Researcher: Which surface of the target does this binder cover?

Modeller: A largely helical face of a Photobacterium globin, where a hydrophobic patch is bordered by polar and positively charged side chains. All structures and outcomes here are computed predictions, not laboratory measurements.

Researcher: The target sequence is MDTQEVFNNSYQRCLRDPQFFYTFYDIFWQKDDKFRQMFANTDMSKQIKMLKLSIVMLMLSTTSKESRELFNNYAERHGPGGLNVAPLDFDIWLDSLLETVAQTDPLYNDNIDTAWRHCFANGLAMMKAACDAKTAHRPLYEI

The starting 84-residue minibinder is MKTKFQLAAELLAIAEKIFKNMGLEDEDLKDEIVDAILDYVDEPEGDESSREALRKALDKLKYLAEDHEDMREYLEEFEEEFDQ

A model of the two together, with the target as the first chain:
């Protein structure tokens, strides 16, 4: 089964639990109090929308020109307030997400874990590179 | 064959590019289009209501981009994949 299909089926199983996104934030905020503070003035419906947007945009697994343009436009619209995390924090973000999947997906195993991580690999690498270039004030693709 | 996630990411990217190129200031319209894309991703395969909502979002994007040939071509290519 294709990695994208394995991921999609796992995501759909996780959505059967209406607490899936709430569980993610509980786990993520426990990793470091700064994460809770980042969202202190944002209601949960908006935080869940931001998480969903992050998942969709990170599913761009290619480094094609179209994928880079998509990432730039997303970052410009959502700015630092969109994802609002440092490069090291992206690893914590992904680990928190996979911990949530492990608690939620009744079929969870190492194959499921690998599929999620593989689908996010390129997008997270691009986000980390963007944060490293932050002092230059340049879009991710121009570095 | 592309997954719902891949289709949604493509349409979101096209939408963001249209919003930027048009200088669209109507935040409610942008949110409506983005919400339809997110709802499509969240609904089980075969749910016709989320497909109908996404179709309406696509039609709004086509109207916004009607005078911009390159944006129109992106939407037509997306529509061909979405209708398969």
């Amino acid at each position: 089964m294709d990695t994208q299909e394995v991921f999609n089926n796992s995501y759909q199983r996780c959505l059967r639990d209406p607490q899936f996104f709430y569980t993610f934030y509980d786990i993520f905020w426990q990793k470091d109090d700064k994460f809770r503070q980042m969202f202190a003035n944002t209601d949960m419906s908006k935080q869940i929308k931001m998480l969903k947007l992050s998942i969709v945009m990170l599913m761009l697994s290619t480094t094609s020109k179209e994928s880079r343009e998509l990432f730039n436009n997303y970052a410009e619209r959502h700015g630092p307030g969109g994802l609002n995390v440092a490069p090291l924090d992206f690893d914590i973000w992904l680990d928190s997400l996979l911990e949530t999947v492990a608690q939620t997906d009744p079929l969870y195993n190492d194959n499921i874990d690998t599929a999620w991580r593989h689908c996010f690999a390129n997008g997270l690498a691009m986000m980390k590179a963007a944060c490293d270039a932050k002092t230059a004030h340049r879009p991710l693709y121009e570095i | 064959m592309k997954t719902k996630f891949q289709l949604a990411a493509e349409l979101l990217a096209i939408a963001e590019k249209i919003f930027k190129n048009m200088g669209l200031e109507d935040e409610d319209l942008k949110d409506e289009i983005v919400d339809a894309i997110l709802d499509y991703v969240d609904e089980p395969e075969g749910d016709e209501s989320s497909r109908e909502a996404l179709r309406k979002a696509l039609d709004k994007l086509k109207y916004l981009a009607e005078d911009h040939e390159d944006m129109r071509e992106y939407l037509e290519e997306f529509e061909e994949e979405f209708d398969q």

Is the binder mutation p.Gln6Arg, in helix 1, deleterious to binding?

Modeller: No, it is predicted to be neutral. Glutamine grazes target Gln4, while arginine rests against target Thr63. The starting design remains the current lead.

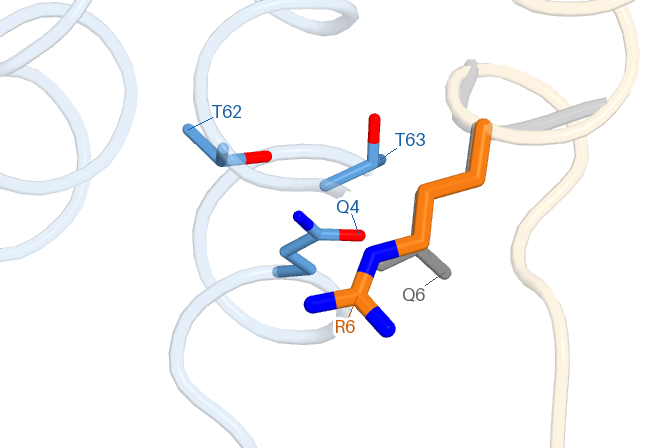
The p.Gln6Arg site, with the old side chain gray, the new one orange, and target Gln4, Thr62 and Thr63 blue. The close-ups each come from a single predicted structure, whose polar contacts are dashed; some don't hold up in repeat predictions, and the text doesn't count them.

Researcher: Does combining p.Gln6Thr, p.Ala9Tyr, p.Lys20Ile and p.Pro44Asn represent an improvement?

Modeller: No, a predicted regression, so it is dropped. In helix 1, Tyr9 meets target Val56 and Leu60 as alanine does, and the other new residues make little contact. Binder Asp31 loses its salt bridge to target Lys49, and binder Val41 its backbone hydrogen bond to target Gln12. No single mutation can be blamed.

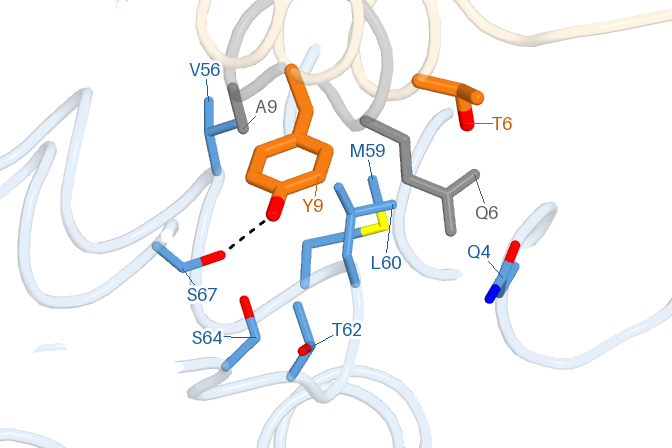
The p.Ala9Tyr and p.Gln6Thr sites, with target Gln4, Val56, Met59 and Leu60.

Researcher: Do p.Ile14Met, p.Glu27Arg, p.Lys30Met and p.Asp31Glu make the binder stick better?

Modeller: No, predicted binding stays roughly where it is, and the current lead stands. In helix 2, Met30 removes a positive charge near target Arg77, and Glu31 keeps the salt bridge to target Lys49. Binder positions 14 and 27 give up only glancing contacts.

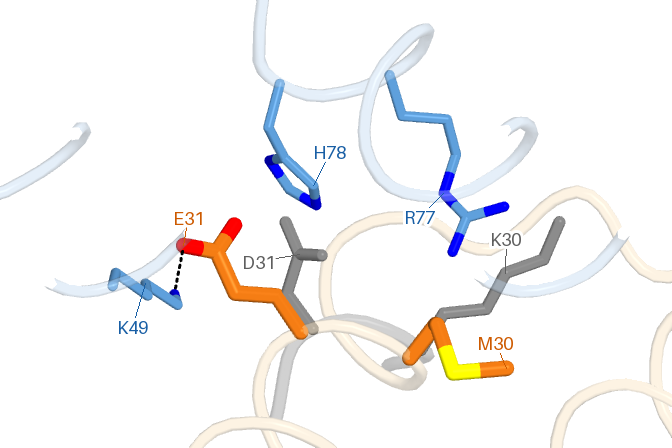
The p.Asp31Glu and p.Lys30Met sites, with target Lys49, Arg77 and His78 and the old binder overlaid on the new pose.

Researcher: Is binding preserved, improved or reduced following p.Phe5Ile in helix 1?

Modeller: Greatly improved in the prediction, making this the current lead. Isoleucine keeps the ring's contacts with target Phe7, Tyr11, Val56 and Met59. Binder Thr3 now reaches target Glu5 and Asn8, and binder Gln6 hydrogen-bonds to target Thr62, although helix 2 loses some packing. Isoleucine's compact shape may let this end of helix 1 seat better.

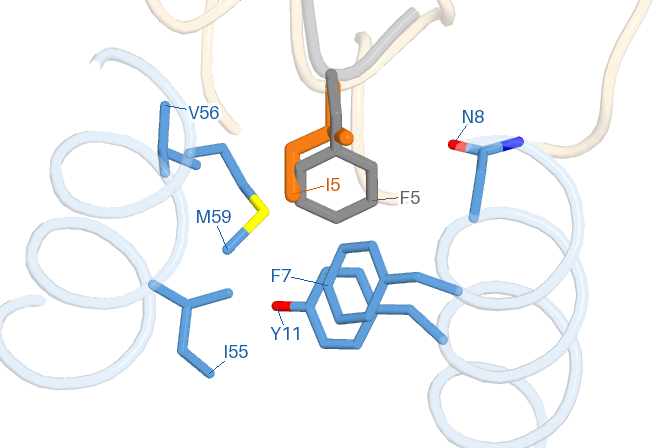
The p.Phe5Ile site, with target Phe7, Tyr11, Val56 and Met59.

Researcher: Would p.Ala9Met, p.Asp31Asn, p.Asp35Asn and p.Pro44Asn be worth keeping?

Modeller: No, predicted binding declines sharply, and no reliable pose emerges. The variant neutralizes two aspartates that pair with target Lys49 and enlarges an alanine facing target Val56, Met59 and Leu60. Lost attraction and crowding are both plausible causes.

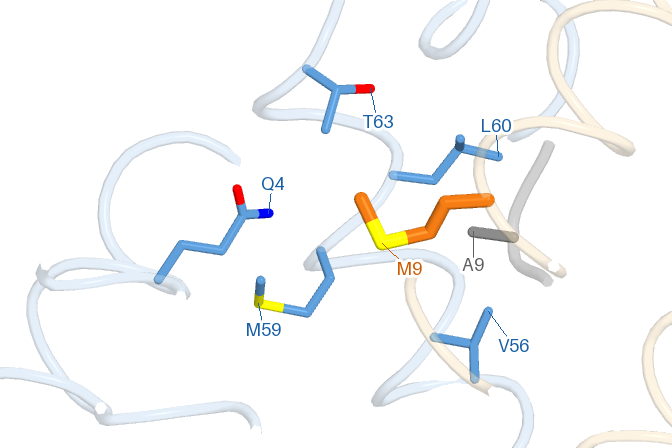
The p.Ala9Met site, with target Val56, Met59 and Leu60.

Researcher: Is the variant with p.Lys4Gln, p.Ile14Leu, p.Lys20Glu and p.Val34Glu an upgrade or a downgrade?

Modeller: A predicted upgrade, and all four mutations enter the current lead. Binder Glu20 forms a salt bridge with target Arg77. Binder Glu34 forms one with target Lys49 while retaining valine's contact with target Leu53. Binder Gln4 hydrogen-bonds to target Gln12, and binder Leu14 has no lasting contact. The acids probably suit the patch's basic borders, though their contributions are not isolated.

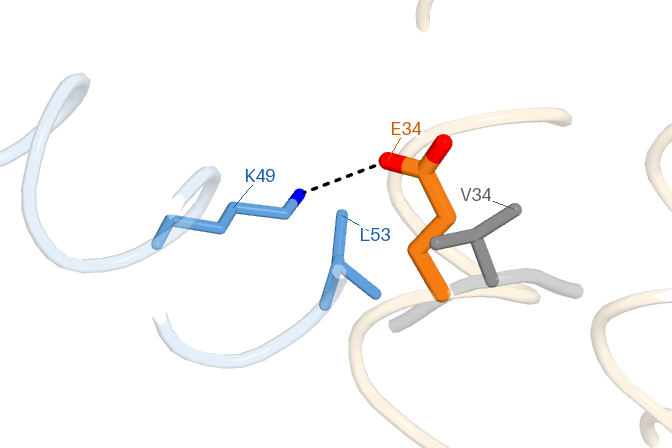
The p.Val34Glu site, with target Lys49 and Leu53.

Researcher: Is p.Tyr74Lys, in the binder's helix 4, deleterious?

Modeller: No, it is computed to be neutral and is not retained. Tyrosine has no steady target contact, and lysine only brushes target Glu66. Binder Glu10 loses a hydrogen bond to target Ser67 at no evident cost.

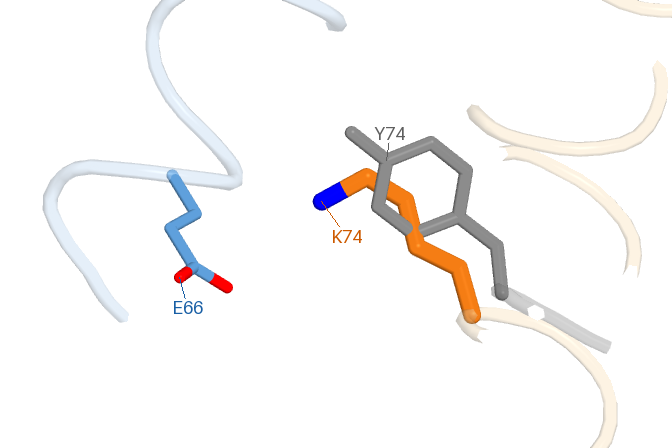
The binder's p.Tyr74Lys site, with target Glu66.

Researcher: Does p.Ala13Gly, in helix 1, represent an improvement?

Modeller: No, modelled binding is neither better nor worse, so the current lead keeps alanine. Its methyl group lies against target Met57, Leu60 and Leu70, which glycine hardly reaches. That packing appears dispensable.

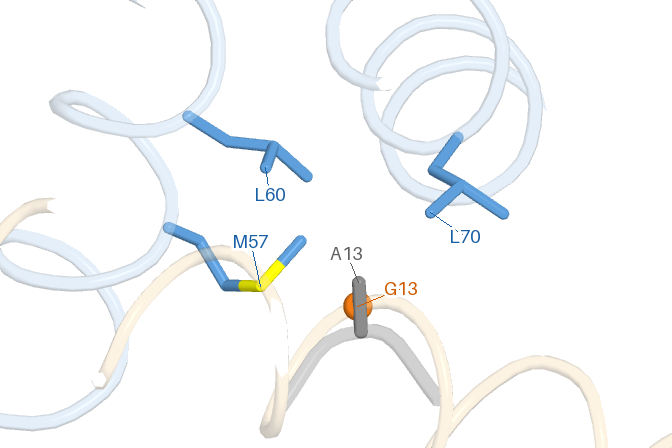
The p.Ala13Gly site, with target Met57, Leu60 and Leu70.

Researcher: Does p.Asn21Glu, also in helix 1, make the binder hold more tightly?

Modeller: No, expected binding stays about level, and the mutation is left out. Neither side chain steadily engages the target, though binder Glu16 gains a hydrogen bond to target His78.

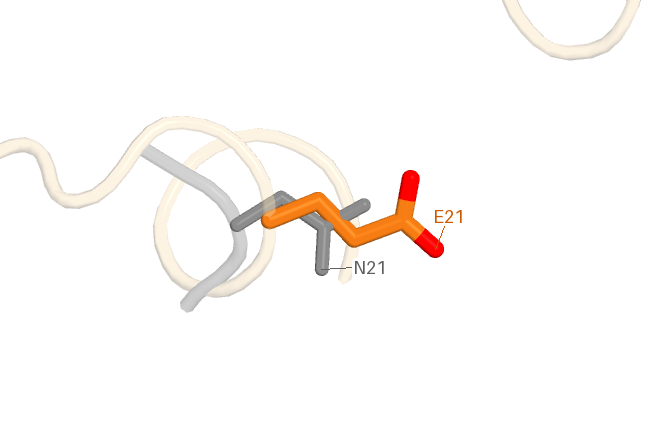
The p.Asn21Glu site, with no target residue near enough to draw.

Researcher: Is binding preserved, improved or reduced following p.Ala8Asp, p.Leu12Asn, p.Glu20Asp and p.Glu43Asp?

Modeller: Severely reduced in the prediction, with no trustworthy pose, so the variant is discarded. Binder Leu12 normally covers target Leu53, Val56 and Met57, and binder Ala8 skims that same valine. Polar replacements may be costly to bury there. The shorter acids at binder positions 20 and 43 might also disturb contacts with target Arg77 and Gln12.

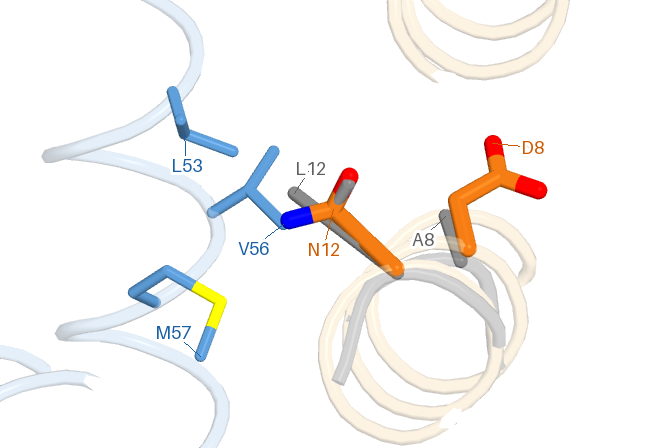
The p.Leu12Asn and p.Ala8Asp sites, with target Leu53, Val56 and Met57.

Researcher: Would p.Met71Leu, in helix 4, be worth adopting?

Modeller: Not especially, as predicted binding barely changes. Neither residue makes sustained contact with the target, and methionine stays.

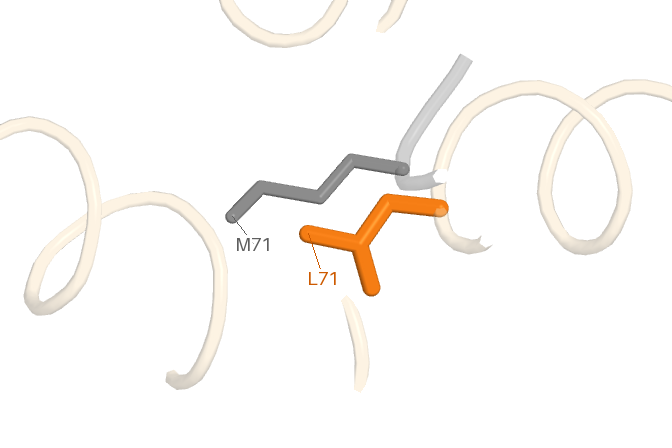
The p.Met71Leu site, with no target residue near enough to draw.

Researcher: Are p.Gln4Glu, p.Ile5Leu, p.Glu20Lys and p.Glu34Val together an upgrade or a downgrade?

Modeller: A large predicted downgrade, leaving the current lead in place. The pose shifts, and binder Leu5 retains only target Val56 from isoleucine's partners. Binder position 4 loses its hydrogen bond to target Gln12, and position 34 its salt bridge to target Lys49. Binder Lys20 pairs with target Glu76 instead of Arg77, which evidently does not compensate.

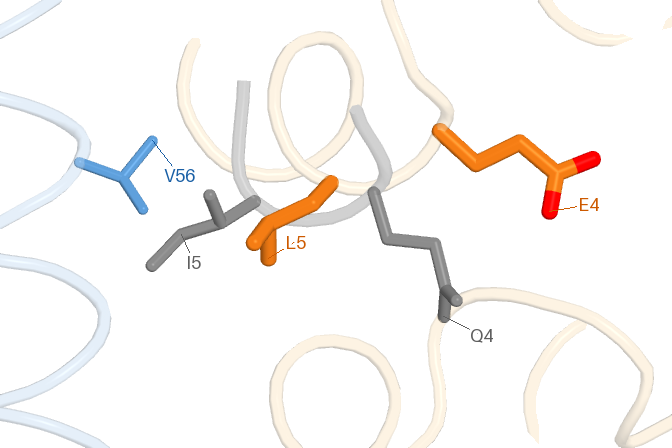
The p.Ile5Leu and p.Gln4Glu sites, with target Val56 and the old binder overlaid on the new pose.

Researcher: Does the variant with p.Ile5Val, p.Asp35Trp, p.Val41Ile and p.Pro44Glu improve binding?

Modeller: No, the prediction is a major regression, and it is set aside. The smaller binder Val5 loses target Phe7, Tyr11 and Val56, suggesting an underfilled pocket. Binder Trp35 touches target Lys49 but cannot form a salt bridge. Binder Ile41 keeps valine's contacts, and a new bridge from binder Glu44 to target Arg16 does not rescue the combination.

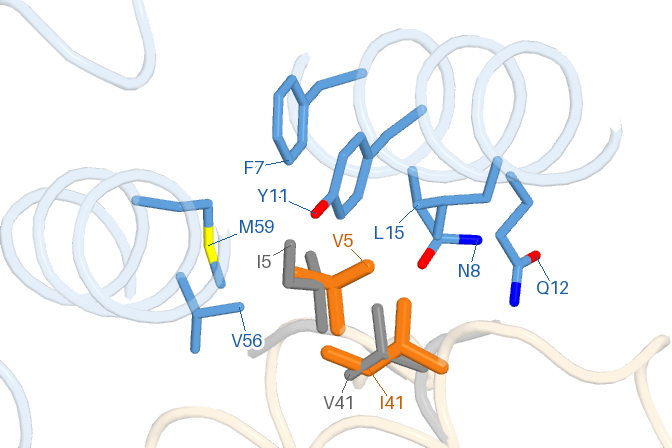
The p.Ile5Val and p.Val41Ile sites, with target Phe7, Tyr11, Gln12, Val56 and Met59.

Researcher: Do p.Thr3Phe, p.Gln6Glu, p.Ala13Met and p.Asp31Phe make the binder stick better?

Modeller: No, they make predicted binding worse and are not kept. Binder Phe3 loses contact with target Gln4, binder Glu6 lacks glutamine's hydrogen bonds to target Thr62, and binder Phe31 forfeits the salt bridge to target Lys49. Binder Met13 still meets target Leu60 and Leu70, but not Met57. The missing polar interactions may contribute.

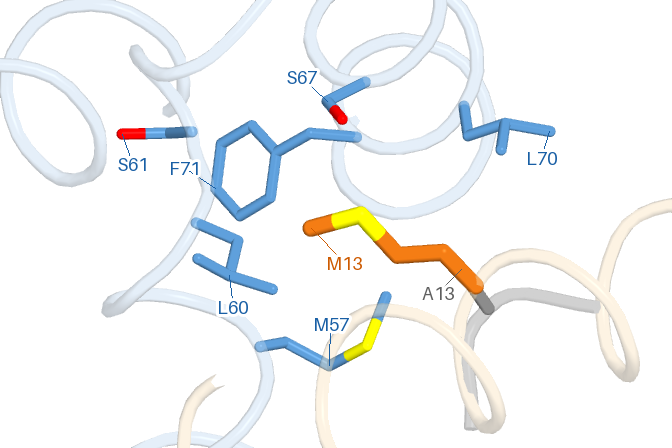
The p.Ala13Met site, with target Met57, Leu60 and Leu70.

Researcher: Is binding preserved, improved or reduced with p.Lys2Met, p.Ala13Asn, p.Glu16Leu and p.Leu38Tyr?

Modeller: Greatly reduced, by prediction, so none carries forward. Binder Asn13 puts a polar amide against target Met57, Leu60 and Leu70, which is probably unfavorable. Binder Leu16 loosens the contact with target Tyr74, binder Tyr38 loses target Leu53, and binder Asp31 and Glu34 lose their bridges to target Lys49. New packing between binder Met2 and target Thr63 is not enough.

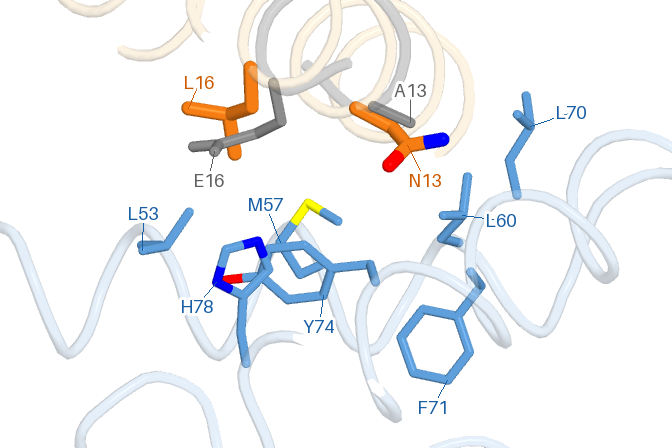
The p.Ala13Asn and p.Glu16Leu sites, with target Met57, Leu60, Leu70 and Tyr74.

Researcher: Would p.Ile5Leu, p.Glu20Gln, p.Leu38Phe and p.Glu43Arg be worth keeping?

Modeller: No, computed binding falls steeply. Binder Leu5 loses target Asn8 and Val56, hinting that branching matters as well as size. Uncharged binder Gln20 gives up target Arg77, and binder Arg43 loses the backbone hydrogen bond to target Gln12. Binder Phe38 keeps leucine's partners. The individual effects cannot be separated.

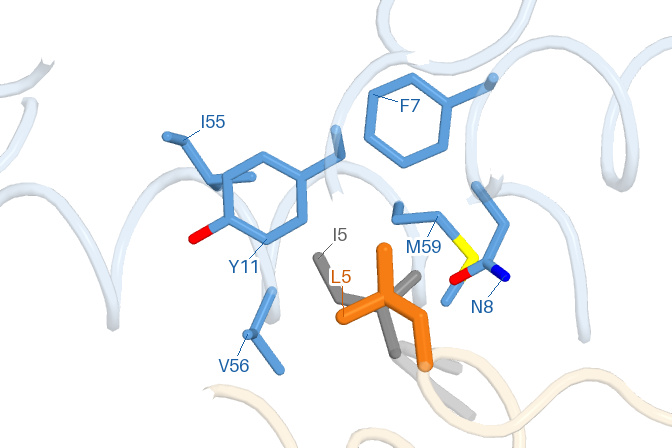
The p.Ile5Leu site, with target Phe7, Asn8, Tyr11, Val56 and Met59.

Researcher: Is combining p.Ala13Gly, p.Glu16Val, p.Gly23Asn and p.Asp42Glu an upgrade or a downgrade?

Modeller: A predicted upgrade, which becomes the current lead. In helix 2, the longer Glu42 keeps the bridge to target Lys52 and reaches target Leu15, giving up a backbone hydrogen bond to target Arg16. Binder Val16 offers target Tyr74 a nonpolar neighbor. Binder Lys17 now meets target Leu70, and binder Glu20 hydrogen-bonds to target His78. Binder Gly13 is neutral alone and Asn23 has no steady contact, so positions 16 and 42 are plausible but unproven contributors.

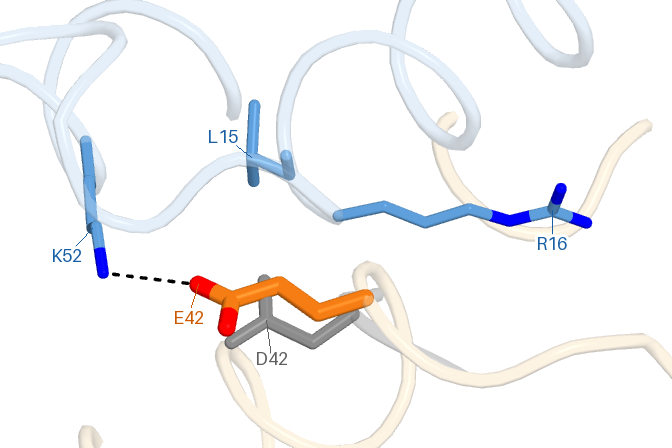
The p.Asp42Glu site, with target Leu15, Arg16 and Lys52.

Researcher: Is p.Glu48Lys, in helix 3, deleterious?

Modeller: No, it is predicted to be neutral, and the current lead is unchanged. Neither residue steadily contacts the target, although binder Glu43 loses its backbone hydrogen bond to target Gln12.

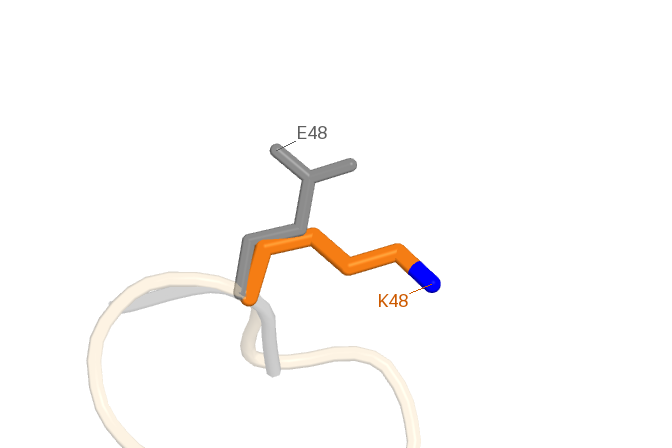
The p.Glu48Lys site, with no target residue near enough to draw.

Researcher: Which design is best overall?

Modeller: The current lead, carrying p.Lys4Gln, p.Phe5Ile, p.Ala13Gly, p.Ile14Leu, p.Glu16Val, p.Lys20Glu, p.Gly23Asn, p.Val34Glu and p.Asp42Glu. Its interface is confidently modelled, and its predicted binding is far better than the starting design's.

Its sequence is MKTQIQLAAELLGLAVKIFENMNLEDEDLKDEIEDAILDYVEEPEGDESSREALRKALDKLKYLAEDHEDMREYLEEFEEEFDQ

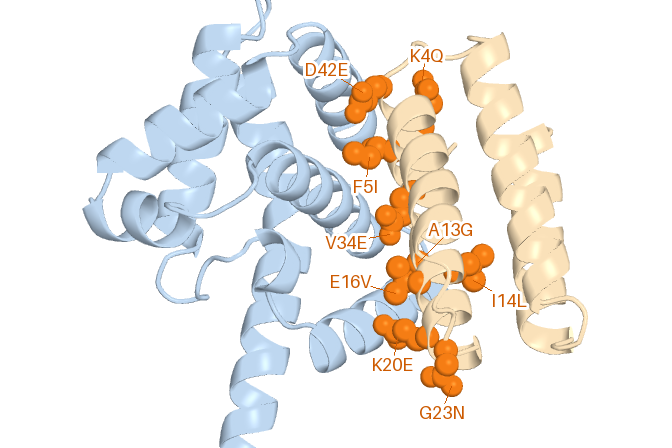
The final complex, with the target pale blue, the binder pale orange and side chains that differ from the start as orange spheres.

Researcher: What does this target want from a binder?

Modeller: The predictions favor a closely fitted hydrophobic center. The clearest case is binder Ile5, against target Phe7, Tyr11, Val56 and Met59. Binder Ala9, Leu12 and Leu38 cover the adjoining surface, with alanine or glycine at position 13.

Around that center, they favor acids at binder positions 31, 34 and 35 for target Lys49, at 42 for target Lys52, and at 20 for target Arg77. Binder glutamines at 4 and 6 supply hydrogen bonds to target Gln12 and Thr62, though arginine is tolerated at 6 in the starting design.

They disfavor phenylalanine at binder position 5. Less certainly, because the mutations come in groups, they argue against leucine or valine there, larger residues at 9 and 13, polar groups on the hydrophobic patch, and removing the acids that face target Lys49 and Arg77.